Researcher: The target is an anti-sigma factor antagonist from Clostridia, with this sequence: MSGELNIKEENLGDSIEVYLDGEVDIYTSQRLKDKLYGIIEKNQLDLRINCRDLSYIDSTGLGIFVGALKKAKQNGKSIYISELKENIKKLFMITGLDKLFIIEE

The starting nanobody, numbered sequentially like the target, is: QVQLVESGGGLVQPGGSLRLSCVDSRSNSSNLVNNWYRQAPGKERELVAALFGGGFTLYADSVKGRFTISRDNAKNTVYLQMRDLKPEDTAVYYCNLFDPGRLRFGPWGQGTQVTVSS

Co-folded model of the target and the binder:
């Protein structure tokens, strides 16, 4: 179903883990932006984004990830991205984002 | 069929400025990533700058703070404003659109030559 995204947050003590389930597109991008930027603004922890259930992301969604990274770096923190599906992992590699984010299996 | 045409290159002294332009004939590119790449002789093509949806930008470390990517939607034109140019910026510059949904670059044009020498 296009435009559906569920976002769950877990505080791991030394980091915040966010689980993305669904699609990031024009219909869901504002919700993603508000959630990620809010987490980064509220705490001074590394952000972990688990993408096991992320099935689609467009240019706006990629931009939100870049914007989140810039915010995190303002506080000396990094963003880790894990469990990317193969097509989305290729997307990060093609755009060069794999060199900016810390990609985990 | 999309055709991107780069322009604005030239010969410039170190420390100088140039603005590259890239005309995109497509009318709805908001889902695409607008990129500038460059290729120096004998080297691989490398990403210089990217403009994502929502206005977010990304730059190679070698050009950060000196180059600015932007888009004028009314003119369907992507710009690369280059300042404080250095000899190592000498290359052919290409613009391109990347479709993240299809994992596909659009066609590459001939590029525009930038030469920085004293």
């Amino acid at each position: 179903m296009s435009g559906e995204l569920n976002i769950k947050e877990e505080n791991l003590g030394d980091s915040i883990e966010v689980y993305l389930d669904g699609e990031v597109d024009i219909y869901t991008s504002q919700r993603l932006k508000d959630k990620l930027y809010g987490i980064i603004e509220k705490n001074q922890l590394d952000l972990r984004i688990n993408c096991r259930d992320l099935s689609y992301i467009d240019s706006t969604g990629l931009g939100i990830f870049v914007g989140a990274l810039k915010k995190a770096k303002q506080n000396g923190k990094s963003i880790y991205i894990s469990e990317l599906k193969e097509n989305i992992k290729k997307l990060f590699m093609i755009t060069g984002l794999d060199k900016l984010f810390i990609i985990e299996e | 069929q999309v055709q991107l045409v780069e322009s604005g290159g030239g010969l410039v002294q170190p420390g100088g400025s140039l603005r590259l332009s890239c005309v995109d004939s497509r009318s709805n590119s908001s889902n695409l990533v607008n990129n500038w790449y460059r290729q120096a002789p004998g080297k691989e093509r490398e990403l210089v700058a990217a403009l994502f949806g929502g206005g977010f930008t990304l730059y190679a470390d070698s050009v950060k703070g000196r180059f600015t990517i932007s888009r004028d939607n009314a003119k369907n034109t992507v710009y690369l404003q280059m300042r404080d140019l250095k000899p190592e910026d000498t290359a052919v510059y290409y613009c391109n659109l990347f479709d993240p949904g299809r994992l596909r670059f659009g066609p590459w044009g001939q590029g525009t030559q930038v030469t920085v020498s004293s």

Modeller: All structures and outcomes here come from computational predictions of the interface, not from measurements.

Researcher: What does p.Gly101Arg do in the binder's CDR3, where the glycine only grazes target Tyr56?

Modeller: It underperforms badly in silico. The complex cannot be modelled reliably, so contacts offer no explanation, and the starting design remains the baseline.

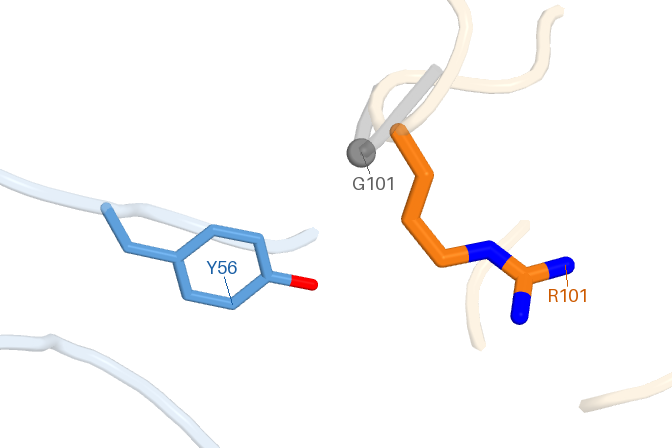
The p.Gly101Arg mutation near target Tyr56, with the old side chain gray, the new one orange and target residues blue. These views use one predicted model apiece and draw its polar contacts as dashes; the text follows the consensus of the predictions, so the two can differ.

Researcher: What about p.Leu32Asp with p.Pro100Ser? In CDR1, Leu32's backbone hydrogen-bonds to target Ser59, while CDR3's Pro100 rests against target Asp58, Ser59, Leu62 and Leu91.

Modeller: The pair comes out behind in the prediction and is dropped. Its placement is uncertain. Losing nonpolar surface or proline's rigidity could hurt, but neither mutation can be blamed individually.

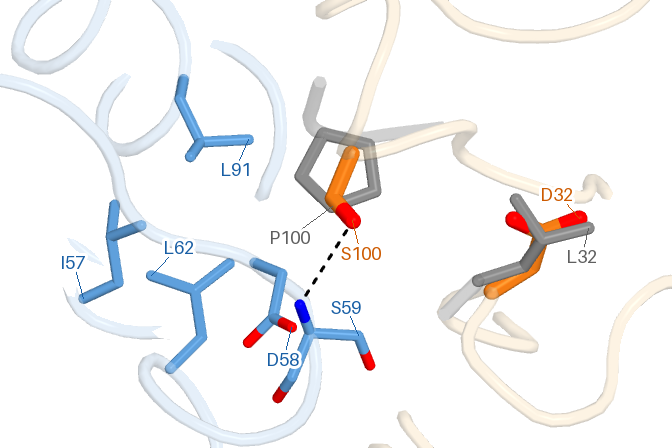
The p.Pro100Ser and p.Leu32Asp mutations, with target Ile57, Asp58, Ser59, Leu62 and Leu91.

Researcher: In CDR2, Phe56 lies against target Tyr37, Gly63, Ile64 and Gly67. How does p.Phe56Ile fare?

Modeller: It outperforms in silico and becomes the baseline. Ile56 meets target Gly63 and Val66. A compact, branched side chain may fit this helix surface better than a broad ring, despite reaching fewer residues.

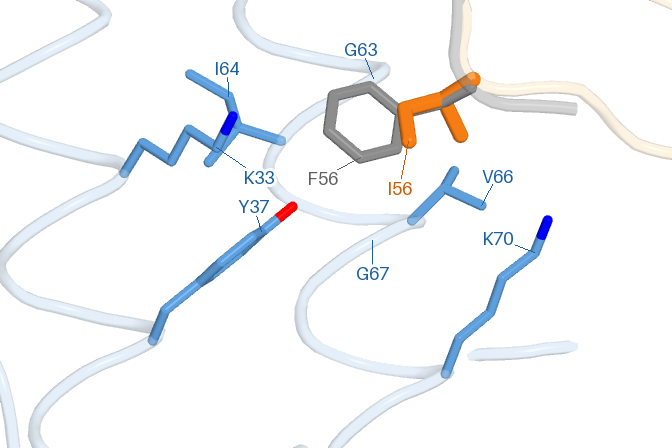
The p.Phe56Ile mutation, with target Tyr37, Gly63, Ile64, Val66 and Gly67.

Researcher: And p.Ser30Leu in CDR1, where the serine just brushes target Ser59?

Modeller: The prediction is about level, so serine stays. Leu30 finds no consistent partner on the target, and there was apparently little to lose.

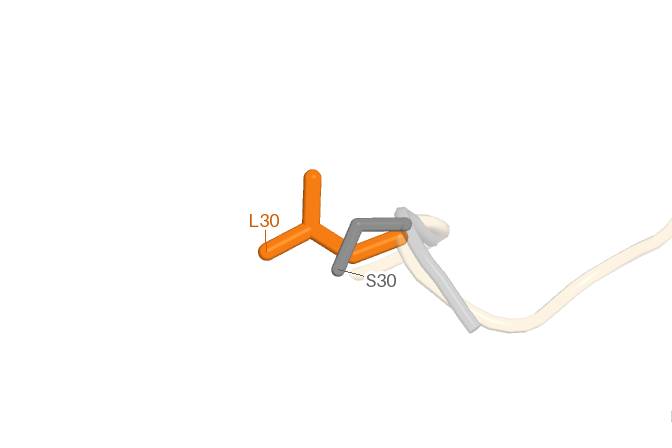
The p.Ser30Leu mutation, with no target residue close enough to show.

Researcher: CDR2's Phe52 sits against target Leu62, Gly63 and Val66. What happens with p.Phe52Leu?

Modeller: This design is expected to be a stronger binder, and it carries forward. Leu52 keeps those partners. Binder Ser30 and Asn31 gain backbone hydrogen bonds to target Thr60 and Ser59 respectively, and binder Leu103 reaches target Asn87, though binder Leu58 leaves target Leu100. The smaller side chain may let CDR1 settle closer.

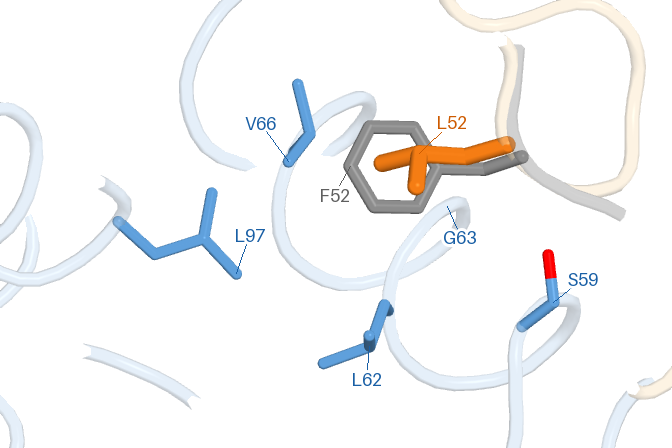
The p.Phe52Leu mutation, with target Leu62, Gly63, Val66 and Leu97.

Researcher: Binder Ser30 now has that backbone bond to target Thr60. What does p.Ser30Leu do here?

Modeller: This time it underperforms in silico, and serine is kept. Leu30 again makes no lasting contact, but now a hydrogen bond is lost, which probably explains the difference.

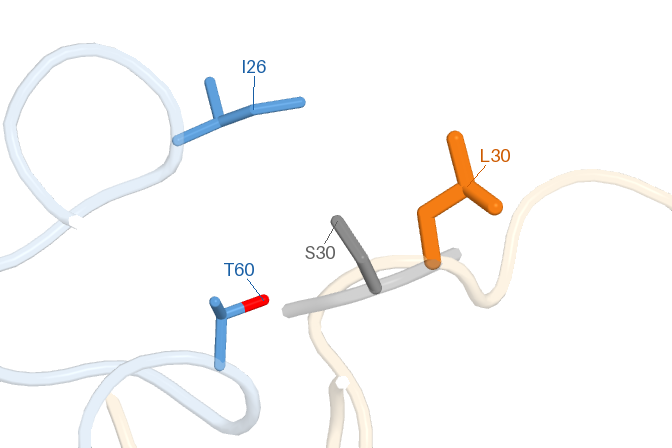
The p.Ser30Leu mutation, with target Ile26 and Thr60.

Researcher: Next is p.Asn31Ser with p.Gly54Glu. Binder Asn31 touches target Asp58 and bonds backbone to backbone with Ser59, while CDR2's Gly54 has no regular partner.

Modeller: Together they come out ahead in the prediction, and both join the baseline. Ser31 preserves the asparagine's contacts. Glu54 forms a salt bridge with target Lys33 and lies along Gly63 and Ile64. Binder Leu52, Thr57 and Phe98 lose contacts with target Val66, Lys70 and Thr95 respectively. Glutamate's new reach is a plausible cause of the gain, but it isn't isolated.

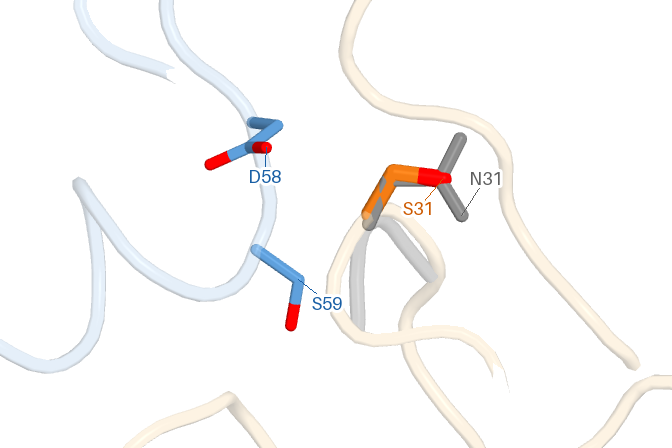
The p.Asn31Ser mutation, with target Asp58 and Ser59.

Researcher: How about p.Leu52His, where the binder's leucine touches target Leu62 and Gly63?

Modeller: It falls far behind in the prediction, leaving the baseline unchanged. No dependable binding arrangement emerges. A polar ring probably suits this nonpolar patch poorly.

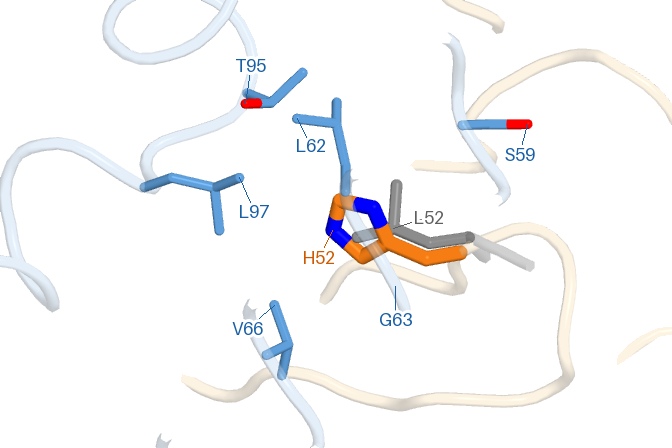
The p.Leu52His mutation, with target Leu62, Gly63, Val66 and Leu97.

Researcher: And p.Ser31Asn with p.Leu103Ile? Binder Ser31 contacts target Asp58 and Ser59, and CDR3's Leu103 leans on target Asn87, Lys90 and Leu91.

Modeller: A weaker binder is expected, so neither is kept. Asn31 makes the same contacts as serine, while Ile103 retains only target Asn87. Branching nearer the backbone may shorten its reach, though the change at 31 could also contribute.

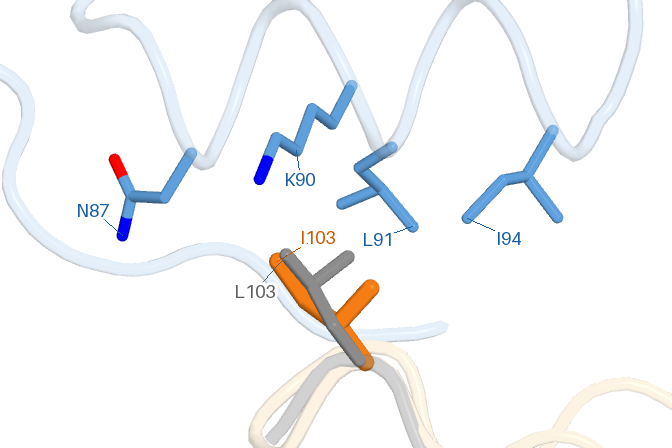
The p.Leu103Ile mutation, with target Asn87, Lys90, Leu91 and Ile94.

Researcher: CDR2's Leu51 has only a glancing contact with target Ser59. What does p.Leu51Val do?

Modeller: It underperforms by a wide margin in silico and is discarded. Val51 is equally peripheral, but binder Glu54 comes away from target Gly63 and Ile64. Leucine may support the loop's shape from behind.

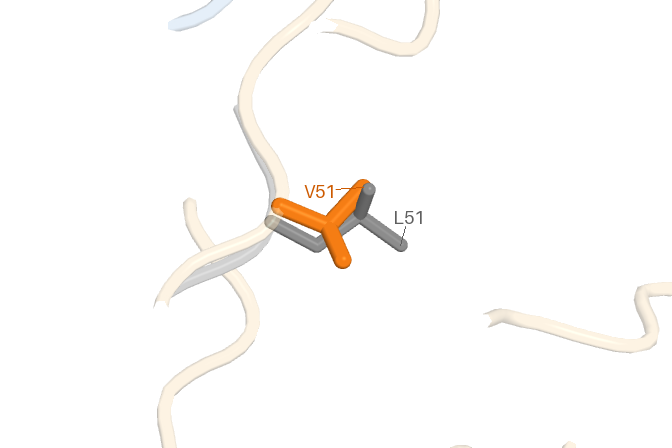
The p.Leu51Val mutation, with no target residue close enough to show.

Researcher: What of p.Ser30His with p.Leu52Ile? Binder Ser30 hydrogen-bonds through its backbone to target Thr60, and binder Leu52 meets target Leu62 and Gly63.

Modeller: The design is expected to be a much weaker binder, so the baseline stands. Its position on the target is unresolved. Bulk at 30 or altered branching at 52 could be responsible.

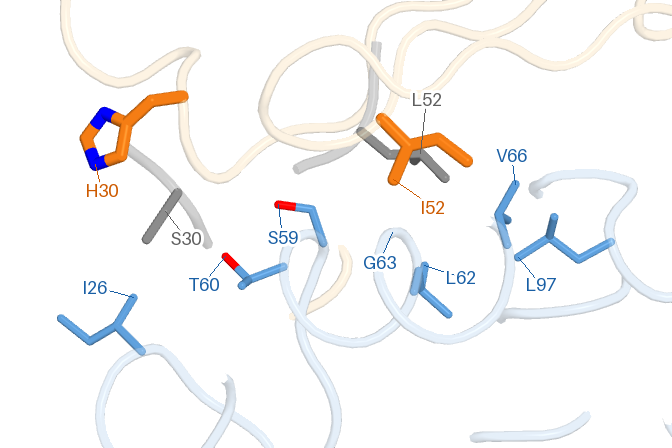
The p.Leu52Ile and p.Ser30His mutations, with target Ser59, Thr60, Leu62, Gly63 and Val66.

Researcher: Then p.Ser31His with p.Pro100Phe. Binder Ser31 contacts target Asp58 and Ser59, and binder Pro100 touches target Asp58 and Leu91.

Modeller: These come out far behind in the prediction, and both are dropped. His31 shifts to a hydrogen bond with target Tyr56, and Phe100 adds target Tyr56, Ser59 and Leu62. However, binder Ser30 trades target Thr60 for Asp58 and Ser59, and binder Val33 leaves Ser59. The rings seem to displace CDR1, at a cost the extra contacts don't repay.

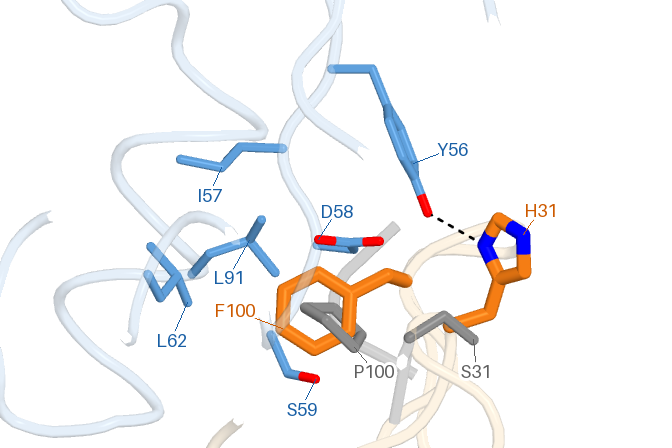
The p.Pro100Phe and p.Ser31His mutations, with target Tyr56, Asp58, Ser59, Leu62 and Leu91.

Researcher: Binder Ile56 rests on target Gly63 and Val66. How does p.Ile56Val compare?

Modeller: It performs about equally in silico, and isoleucine stays. Valine keeps both partners, although binder Glu54 slips off target Gly63. Either branched side chain appears sufficient.

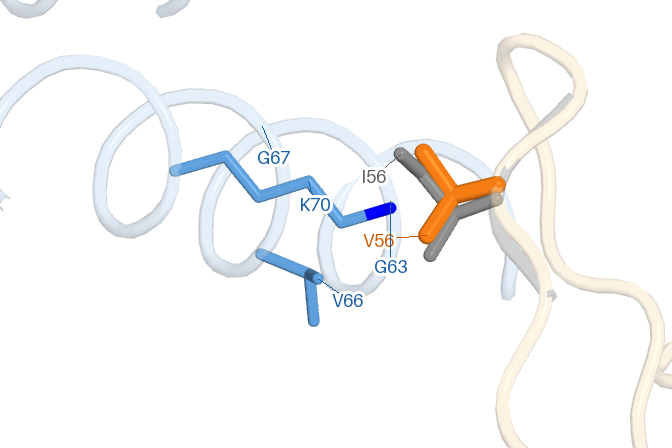
The p.Ile56Val mutation, with target Gly63, Val66, Gly67 and Lys70.

Researcher: And p.Phe105Ile in CDR3, where the ring contacts target Ile94?

Modeller: Much weaker binding is expected, so phenylalanine remains. Ile105 no longer holds onto the target, binder Ser30 loses target Thr60, and binder Leu58 loses target Leu97. The ring may help orient the whole nanobody.

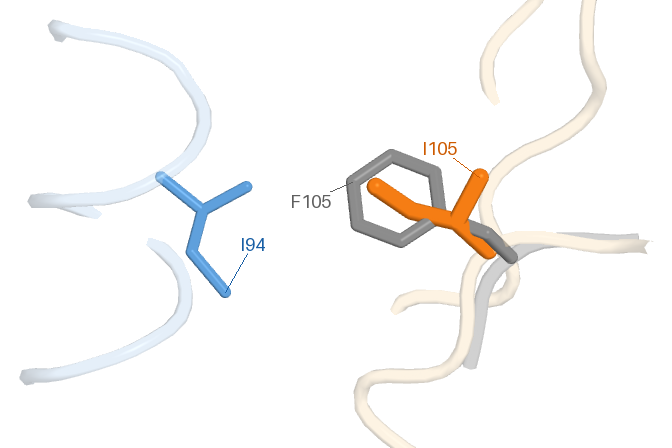
The p.Phe105Ile mutation, with target Ile94.

Researcher: What does p.Gly101Arg do on this baseline, where the binder's glycine skims target Tyr56 and Ile57?

Modeller: Here it outperforms in silico and is adopted. Arg101 forms a salt bridge with target Glu23 and lies against Tyr56, both in loops. Binder Val33 also gains target Thr95, and binder Glu54 nestles against target Lys33. Since this mutation fared badly on the starting design, the intervening CDR1 and CDR2 changes presumably position the nanobody to accommodate it.

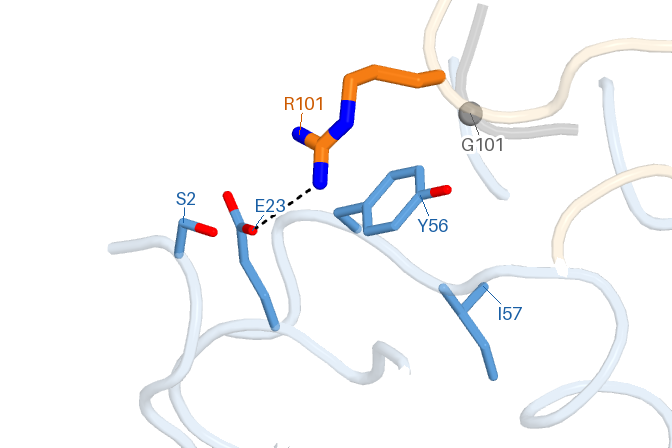
The p.Gly101Arg mutation, with target Glu23, Tyr56 and Ile57.

Researcher: CDR2's Gly55 has no consistent contact with the target. What about p.Gly55Asp?

Modeller: It comes out roughly even in the prediction and isn't kept. Asp55 finds no partner either. Binder Glu54 loses target Gly63 and Lys33, including the salt bridge, while binder Ser30 adds a hydrogen bond to target Thr60 and binder Leu58 gains target Val66. These shifts may cancel out.

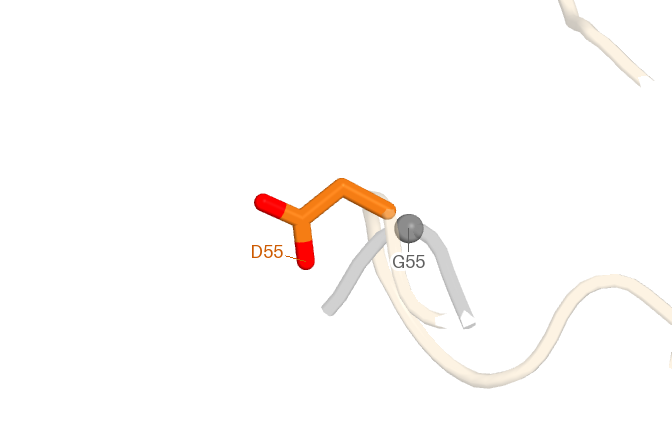
The p.Gly55Asp mutation, with no target residue close enough to show.

Researcher: And p.Glu54Asp? The binder's glutamate bridges to target Lys33 and lies against Lys33, Gly63 and Ile64.

Modeller: That design underperforms heavily in silico, so glutamate stays. Asp54 retains the salt bridge but none of the close packing. Charge alone seems insufficient, with glutamate's extra carbon probably needed to reach along the helix.

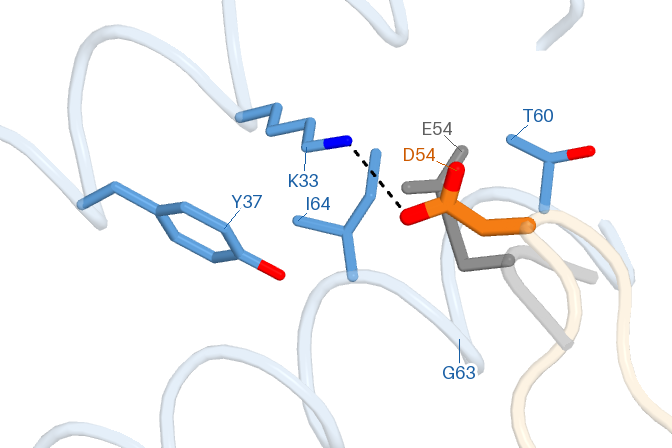
The p.Glu54Asp mutation, with target Lys33, Gly63 and Ile64.

Researcher: Which design is best overall?

Modeller: The one carrying p.Asn31Ser, p.Phe52Leu, p.Gly54Glu, p.Phe56Ile and p.Gly101Arg. It comes out far ahead of the start in the prediction, with a confidently modelled interface: QVQLVESGGGLVQPGGSLRLSCVDSRSNSSSLVNNWYRQAPGKERELVAALLGEGITLYADSVKGRFTISRDNAKNTVYLQMRDLKPEDTAVYYCNLFDPRRLRFGPWGQGTQVTVSS

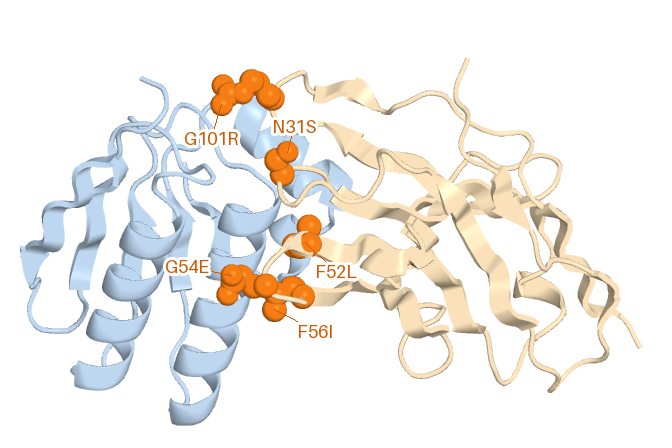
The final complex, with the target pale blue, the binder pale orange and side chains that differ from the start as orange spheres.

Researcher: What does this target want from a binder?

Modeller: The predictions favor backbone hydrogen bonds from binder Ser30 to target Thr60, and from binder Ser31, Leu32 and Gly53 to target Ser59. Along the helix bearing target Leu62, Gly63 and Val66, they favor compact nonpolar side chains: leucine at binder position 52, and isoleucine or valine at 56. Binder Phe98, Pro100 and Leu103 cover the patch around target Asn87, Leu91 and Ile94.

Long charged side chains that also make close contact are favored: binder Glu54 at target Lys33 and Ile64, and, once the other loops are adjusted, binder Arg101 at target Glu23 and Tyr56. The predictions argue against bulk at binder position 30 once it bonds to the target, histidine at 52, rings at 31 and 100 together, and shortening Glu54. They also favor keeping binder Leu51 and Phe105, which appear to matter more than their direct contacts suggest.